# Mutating a minibinder against the bacterial regulator of competence-specific genes

Target, the regulator of competence-specific genes: MELAEFLAPLGQITVSRFFGGAGLSIDKLQFAFVIKGTLYLRVDERSRPAFEARGCQPFRYATKEKTVTVGSYYEVPAEIADEPDALLDWVSRLRRGALS

Starting binder: SNLTPEERMERLREEMAQIIRNYQSMFQDMTRKIIQEAIAKNGGSTDFSPEDRARIRRYIQAFRESLIEDMEALIRELIASN

The predicted pose of the binder on its target:
Amino acid sequence: MELAEFLAPLGQITVSRFFGGAGLSIDKLQFAFVIKGTLYLRVDERSRPAFEARGCQPFRYATKEKTVTVGSYYEVPAEIADEPDALLDWVSRLRRGALS
Amino acid sequence: SNLTPEERMERLREEMAQIIRNYQSMFQDMTRKIIQEAIAKNGGSTDFSPEDRARIRRYIQAFRESLIEDMEALIRELIASN
């Protein structure tokens, strides 16, 4: 199942390359990307605590010299990632600033 | 896809622009965090410490490396599709 099809109710999703995986954008603004089967969602100071409370990790990228932590993107909670309706609801609330 | 050469070139330009926008957006998010932390610690000063400058340089390096790899992969796909 294509993730973009699944999230289509959010808007018209454009897919592009990002860190060797796939970035998802609406209105030219990336809100998510997938790398090696893990979905990462863009967060800000309001939404990050909801991810941390569930033990989600930030995106980390390994360079030749060091691992870089990218705290603007967090993995989605595993139980939500595997449940289509819950995922759509989570992402919708995140984008509206209503994630708790 | 059965696009004309002109249509294929326009799609390439738009995908490249979107890739660049994505990396720029992530860089801005991360530098905004550094600025916000500096304001909280130093009463509104935005002078970067050596540590903050090093953090910014590391983001630049990582994003540049990944951006180049993504662009090369895009180009390889176009060559292979033709």
């Amino acid at each position: 199942m294509e993730l973009a099809e699944f999230l289509a109710p959010l808007g018209q999703i454009t897919v592009s390359r990002f860190f060797g995986g796939a970035g998802l954008s609406i209105d030219k603004l990336q809100f998510a990307f997938v790398i090696k089967g893990t979905l990462y969602l863009r967060v800000d100071e309001r939404s990050r605590p909801a991810f941390e409370a569930r033990g989600c990790q930030p995106f980390r990228y390994a360079t030749k010299e060091k691992t870089v932590t990218v705290g603007s993107y967090y993995e989605v909670p595993a139980e939500i990632a595997d449940e289509p309706d819950a995922l759509l609801d989570w992402v919708s609330r995140l984008r509206r600033g209503a994630l708790s | 896809s059965n696009l004309t050469p002109e249509e294929r070139m326009e799609r390439l330009r738009e995908e490249m622009a979107q890739i660049i926008r994505n990396y720029q957006s992530m860089f801005q998010d991360m530098t905004r965090k550094i600025i916000q932390e500096a304001i909280a610690k130093n009463g509104g000063s935005t002078d970067f410490s050596p540590e903050d400058r090093a953090r910014i340089r590391r983001y630049i390096q990582a994003f540049r490396e990944s951006l180049i790899e993504d662009m090369e992969a895009l180009i390889r796909e176009l060559i292979a599709s033709n």

All structures and binding outcomes here are predictions from a modelled interface, not measurements.

## Around the target's Phe19 loop and Val68 strand

Predicted binding with Q61N+S66L worsened sharply against the starting design, the first baseline. Binder position 61 had no steady target contact either way. Leu66 lay against target Phe19 as serine had, but neighbouring contacts with target Tyr61 and Lys66 disappeared, perhaps because the bulkier leucine shifted helix 2.

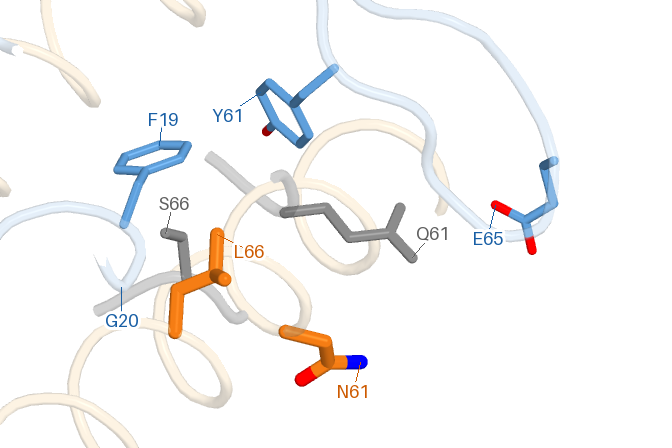
S66L+Q61N with target Phe19, Gly20, Tyr61 and Glu65 (old side chains gray, new ones orange, target residues blue). Dashes in these pictures mark polar contacts in a single prediction; only those that persist from model to model count as bonds in the text.

In the model, M26E seemed to hurt binding badly. Binder Met26, on helix 1, sat among target Phe18, Phe19, Phe33, Val70 and Tyr73. The variant could not be placed reliably, but burying a carboxylate in that hydrophobic pocket would probably be costly.

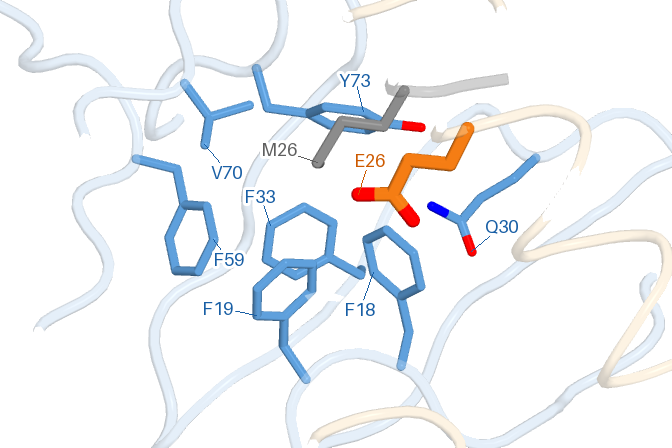
M26E laid onto the earlier pose, with target Phe18, Phe19, Phe33, Val70 and Tyr73.

Against the baseline, K33A was predicted to bind better and was kept. Binder Lys33 had sat near target Arg48, so removing its charge plausibly relieved repulsion. Alanine only grazed target Val68 and Thr69, but binder Met30, Ile34 and Tyr59 gained packing against target Tyr61, Val68 and Thr63, respectively.

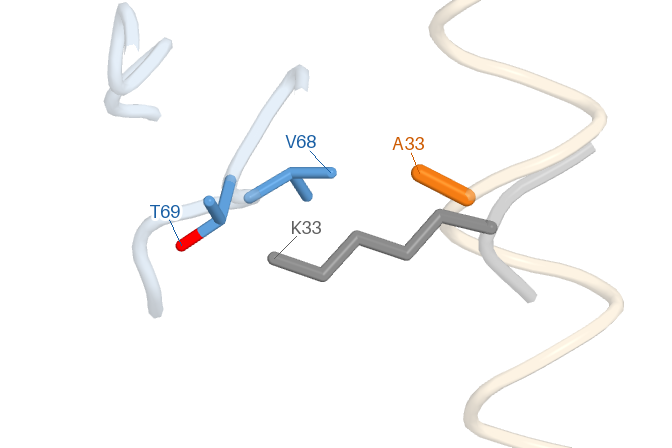
K33A with target Val68 and Thr69, the old binder laid onto the new pose.

The model estimated that R21Y+Y23W+S66I diminished binding. Binder Tyr21 removed a positive charge beside target Lys28 but made little contact, while Ile66 touched target Phe19 and Tyr61. Binder Trp23 still met target Phe19 but lost tyrosine's hydrogen bond to its backbone, one possible cost among several changes.

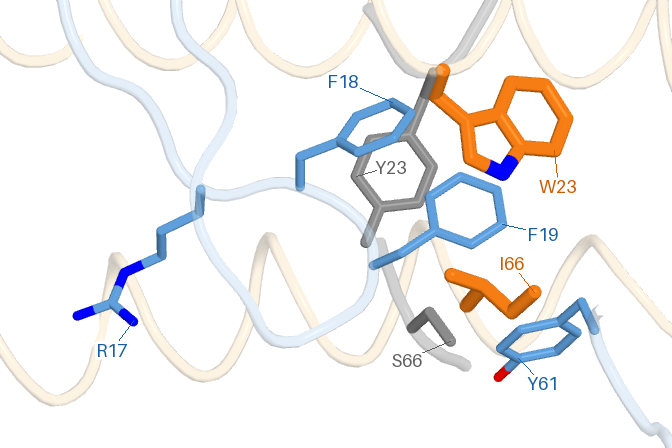
Y23W+S66I with target Arg17, Phe18, Phe19 and Tyr61.

Variant Y23Q+R55M had lower predicted affinity than the baseline. Binder position 55 only brushed target Glu65 and Lys66 with either side chain. Binder Gln23 kept the packing against target Phe18 and Phe19 but lost the backbone hydrogen bond, again suggesting that the tyrosine hydroxyl mattered.

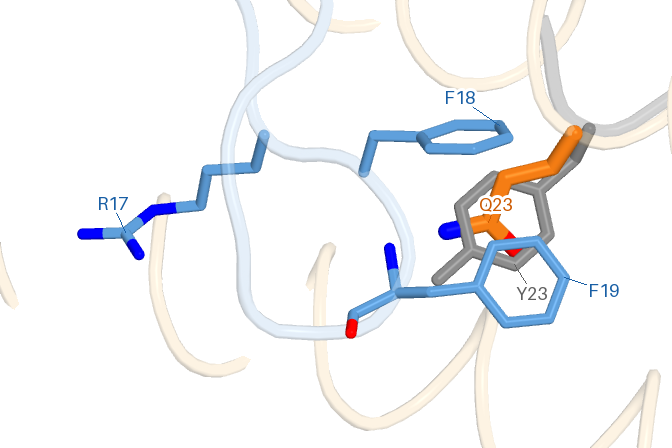
Y23Q with target Arg17, Phe18 and Phe19.

With Q18L+M26V+D70Y, the complex was predicted to form far less readily. Binder Val26 reached only target Phe18 and Phe19, leaving the rest of the pocket untouched. Binder Leu18 gave up hydrogen bonds to target Ser25 and Lys28, and Tyr70 lost those to the target's Phe18–Gly20 backbone. Any of these losses could have contributed.

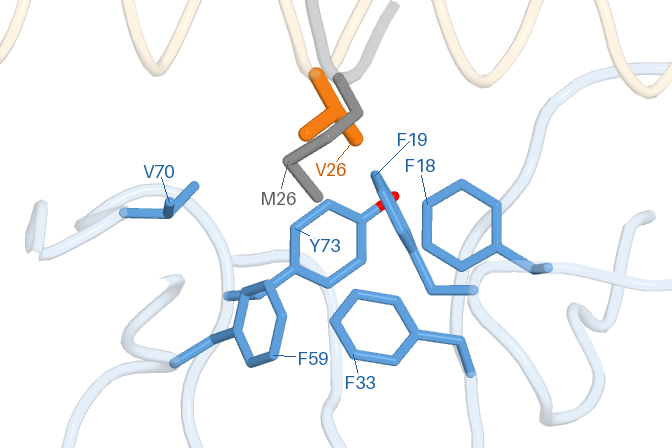
M26V with target Phe18, Phe19, Phe33, Phe59, Val70 and Tyr73.

## The target's Lys66 loop

Predicted binding with E37W worsened greatly. Glu37, on binder helix 1, had formed a salt bridge with target Lys66, which bulky, neutral tryptophan cannot make. The variant had no reliable pose, so lost charge and added bulk could not be told apart.

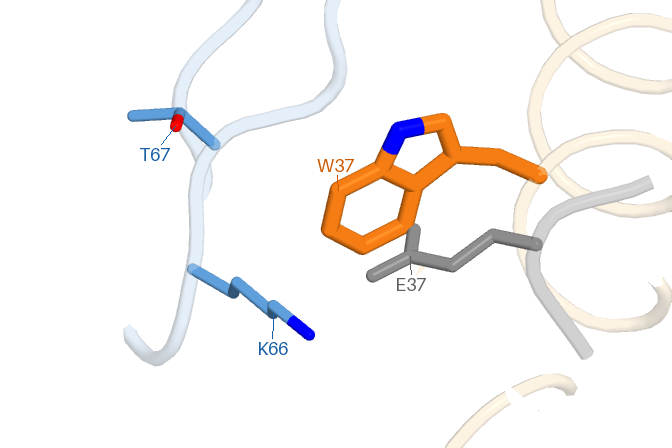
E37W laid onto the earlier pose, with target Lys66 and Thr67.

Y59D+E77D seemed to help modelled binding, and both mutations joined the baseline. On binder helix 2, Asp59 traded tyrosine's packing against target Thr63 and Val68 for a salt bridge with Lys66. Binder Phe63 left target Phe19 and gained contacts around that lysine. The shorter Asp77 lost its salt bridge with target Arg17, making Y59D the likelier contributor, though neither was tried alone.

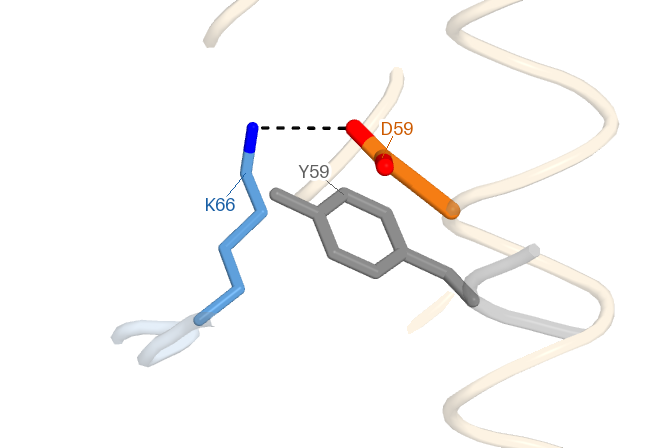
Y59D with target Lys66, the old binder laid onto the new pose.

Compared with the new baseline, F63A+S66D gave about equivalent predicted binding and was not kept. Binder Ala63 shed phenylalanine's broad packing, and Asp66 lost serine's hydrogen bond to target Tyr61. Binder Ile34 regained target Val68, and binder Glu37 replaced Asp59 as the partner of target Lys66, which may have compensated.

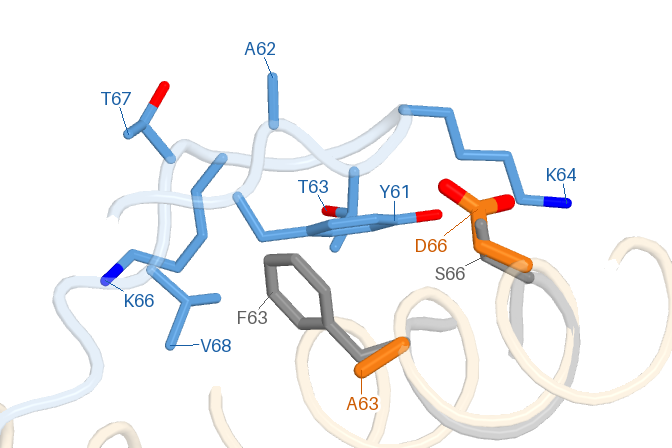
F63A+S66D with target Tyr61, Thr63, Lys66, Thr67 and Val68.

## The aromatic pocket and its rim

The model estimated that M26W greatly diminished binding. Tryptophan touched the same pocket residues as methionine, while binder Asn22 lost its hydrogen bond to target Gln30. The contacts hardly explain so large a drop, but a rigid indole may fit less well than a flexible methionine.

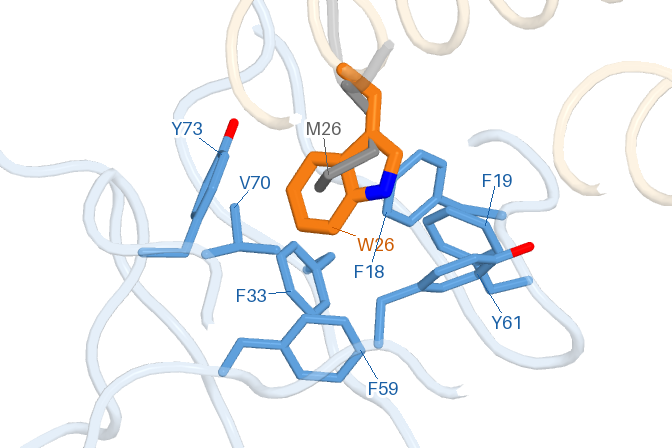
M26W with target Phe18, Phe19, Phe33, Phe59, Val70 and Tyr73.

Variant R21P+Y23I had lower computed affinity than the baseline. Binder Pro21 lost contact with target Lys28, as did binder Gln18, possibly because proline distorted helix 1. Binder Ile23 still lay against target Phe18 and Phe19 but, like tryptophan and glutamine, missed the backbone hydrogen bond.

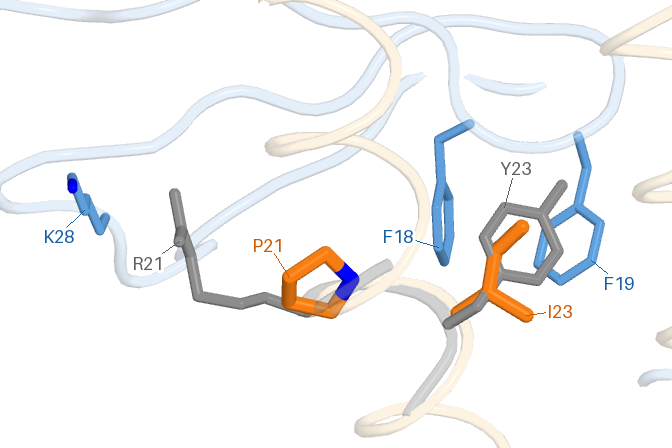
Y23I+R21P with target Phe18, Phe19 and Lys28.

## Along the binder's second helix

With D59V, the complex was expected to form less readily. Valine gave up the salt bridge with target Lys66 and only skimmed Thr63 and Val68, while binder Phe63 lost much of its packing. A small nonpolar residue apparently offered neither aspartate's charge nor tyrosine's reach.

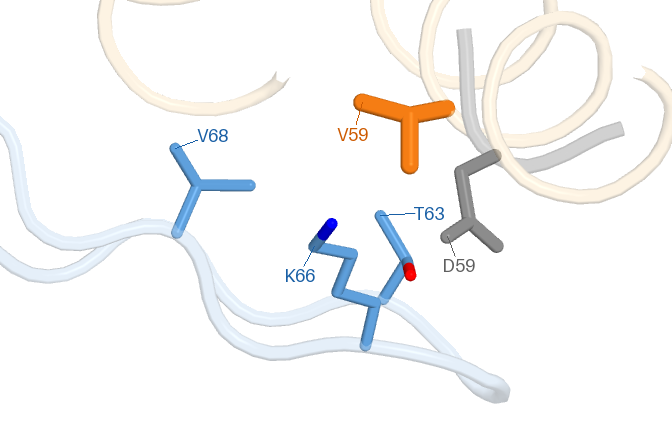
D59V with target Thr63, Lys66 and Val68, the old binder laid onto the new pose.

Predicted binding with D59Y+F63A+L74D improved, making this the baseline. Binder Leu74 had only rested against target Arg17, whereas Asp74 also met Phe18 and hydrogen-bonded to the backbone of target Phe19 and Gly20. A carboxylate suits a loop's exposed backbone NH groups, so this is a plausible source of the gain, although L74D was never isolated. Binder Glu15 also gained a salt bridge with target Arg17. The restored Tyr59 lay against target Glu65 and Lys66, and binder Ala63 made almost no contact.

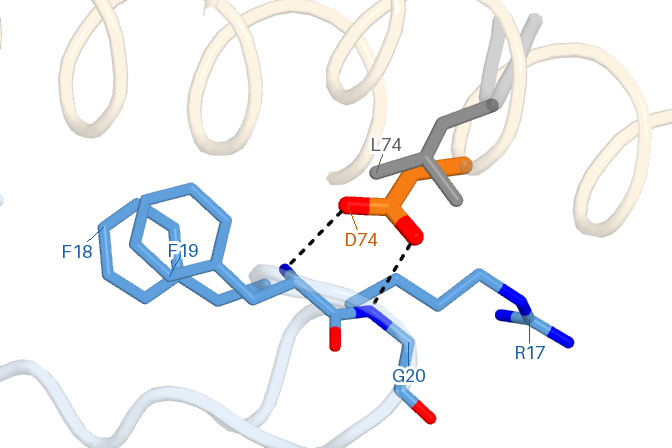
L74D with target Arg17, Phe18, Phe19 and Gly20.

D70I+S81D seemed neutral for modelled binding and was not carried forward. Binder Ile70 replaced a hydrogen bond to target Tyr61 with packing, while binder Asp81 turned a hydrogen bond to target Arg17 into a salt bridge. Gains and losses may have cancelled.

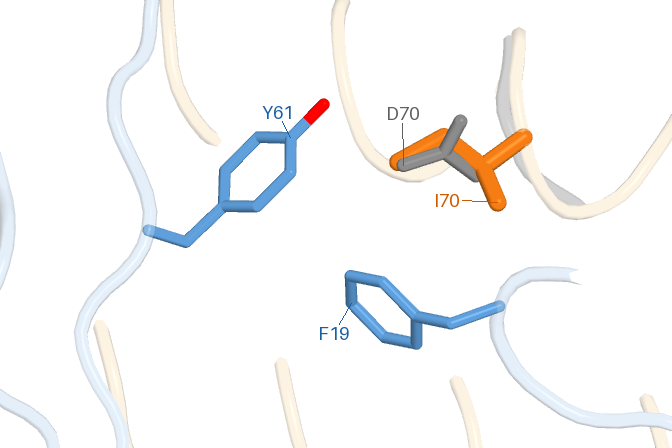
D70I with target Phe19 and Tyr61.

Against the baseline, A62S+S66E was predicted to bind about equally and was set aside. Binder Ser62 touched target Glu65 as alanine had. Binder Glu66 lost the side-chain hydrogen bond to target Tyr61 but reached Thr63 and the Lys64 backbone, apparently an even trade.

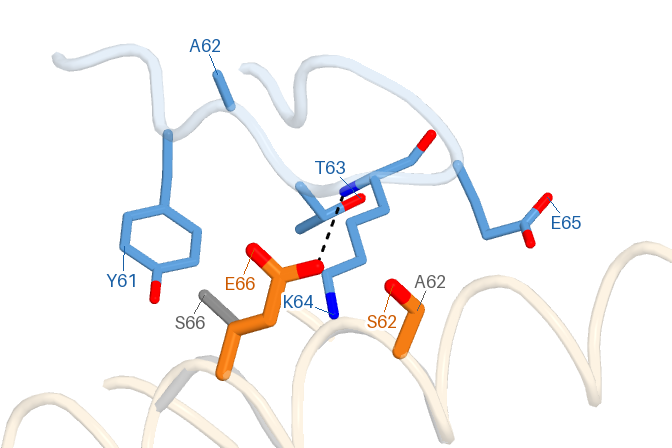
S66E+A62S with target Tyr61, Thr63, Lys64 and Glu65.

## The central contacts and the charged edge

The model estimated that N22E+M26W+L67I sharply diminished binding. Binder Glu22 swapped a hydrogen bond with target Gln30 for one with Ser25, binder Ile67 lost target Phe19, and binder Glu15 lost target Ser16 and Arg17. Trp26 again occupied the pocket and, given its earlier result alone, probably accounted for some of the drop.

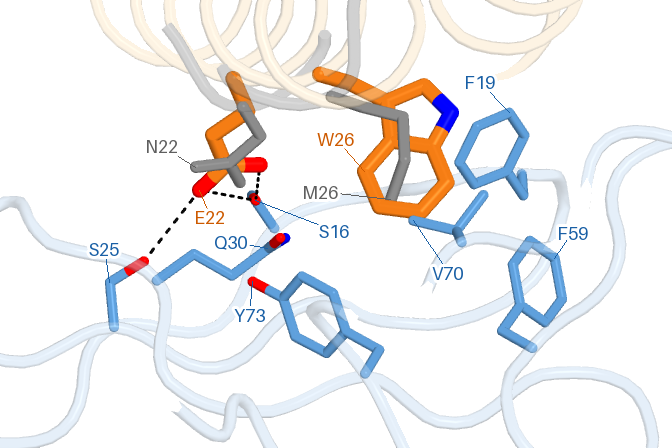
M26W+N22E with target Ser16, Phe19, Ser25, Gln30 and Tyr73.

Variant E37D had predicted affinity similar to the baseline, which stayed unchanged. The shorter aspartate kept the salt bridge with target Lys66, although binder Lys41 now sat near that positive charge. Alongside E37W, this suggested that an acid suited the position and its exact length mattered little.

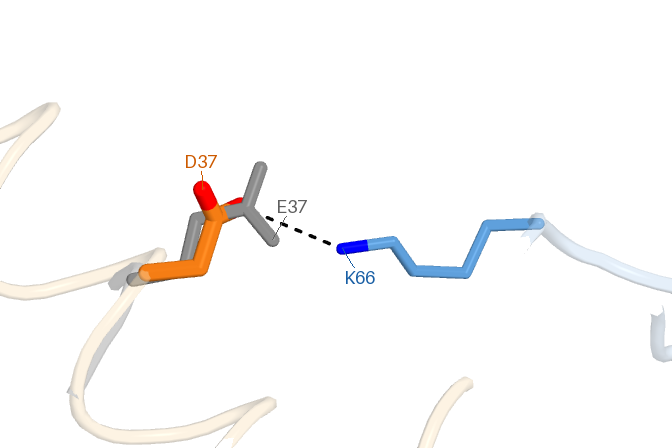
E37D with target Lys66.

## What the target wants across the interface

The best design carried K33A+F63A+L74D+E77D, with position 59 back at tyrosine. It was predicted to bind far better than the start, and its interface was modelled with confidence.

Final binder: SNLTPEERMERLREEMAQIIRNYQSMFQDMTRAIIQEAIAKNGGSTDFSPEDRARIRRYIQAARESLIEDMEADIRDLIASN

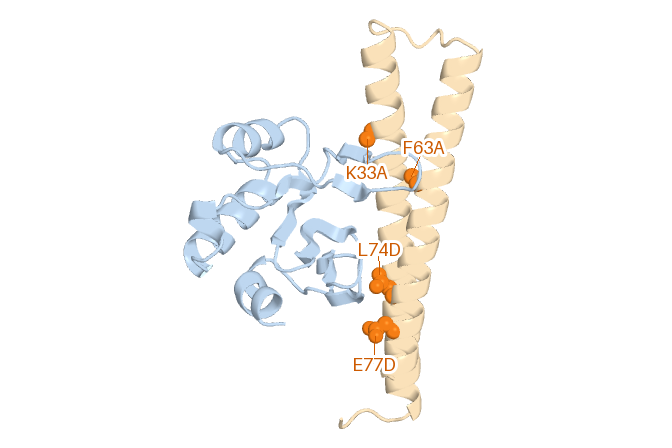
The final complex, with the target pale blue, the binder pale orange and side chains that differ from the start as orange spheres.

On binder helix 1, the predictions favor a flexible, hydrophobic Met26 in the aromatic pocket, and Tyr23 both packing against the target's Phe19 loop and hydrogen-bonding to it. Polar binder residues Gln18 and Asn22 add hydrogen bonds nearby. Position 33 does better as alanine than as lysine, and either acid at 37 can pair with target Lys66.

On helix 2, the favored design puts Asp74 against the target's Phe19–Gly20 backbone and Leu67 against target Phe19 and Tyr61. Binder Asp77, with Glu15 from helix 1, pairs with target Arg17. Binder position 59 can engage the target's Lys66 loop as aspartate or tyrosine, depending on its neighbours, while 63 can be small and 66 tolerates serine or an acid.

The predictions argue against charge or extra bulk at binder position 26, tryptophan at 37 and valine at 59. They also disfavor valine at 26, replacing Tyr23, proline at 21 and hydrophobic residues at 66, though those were seen only alongside other mutations.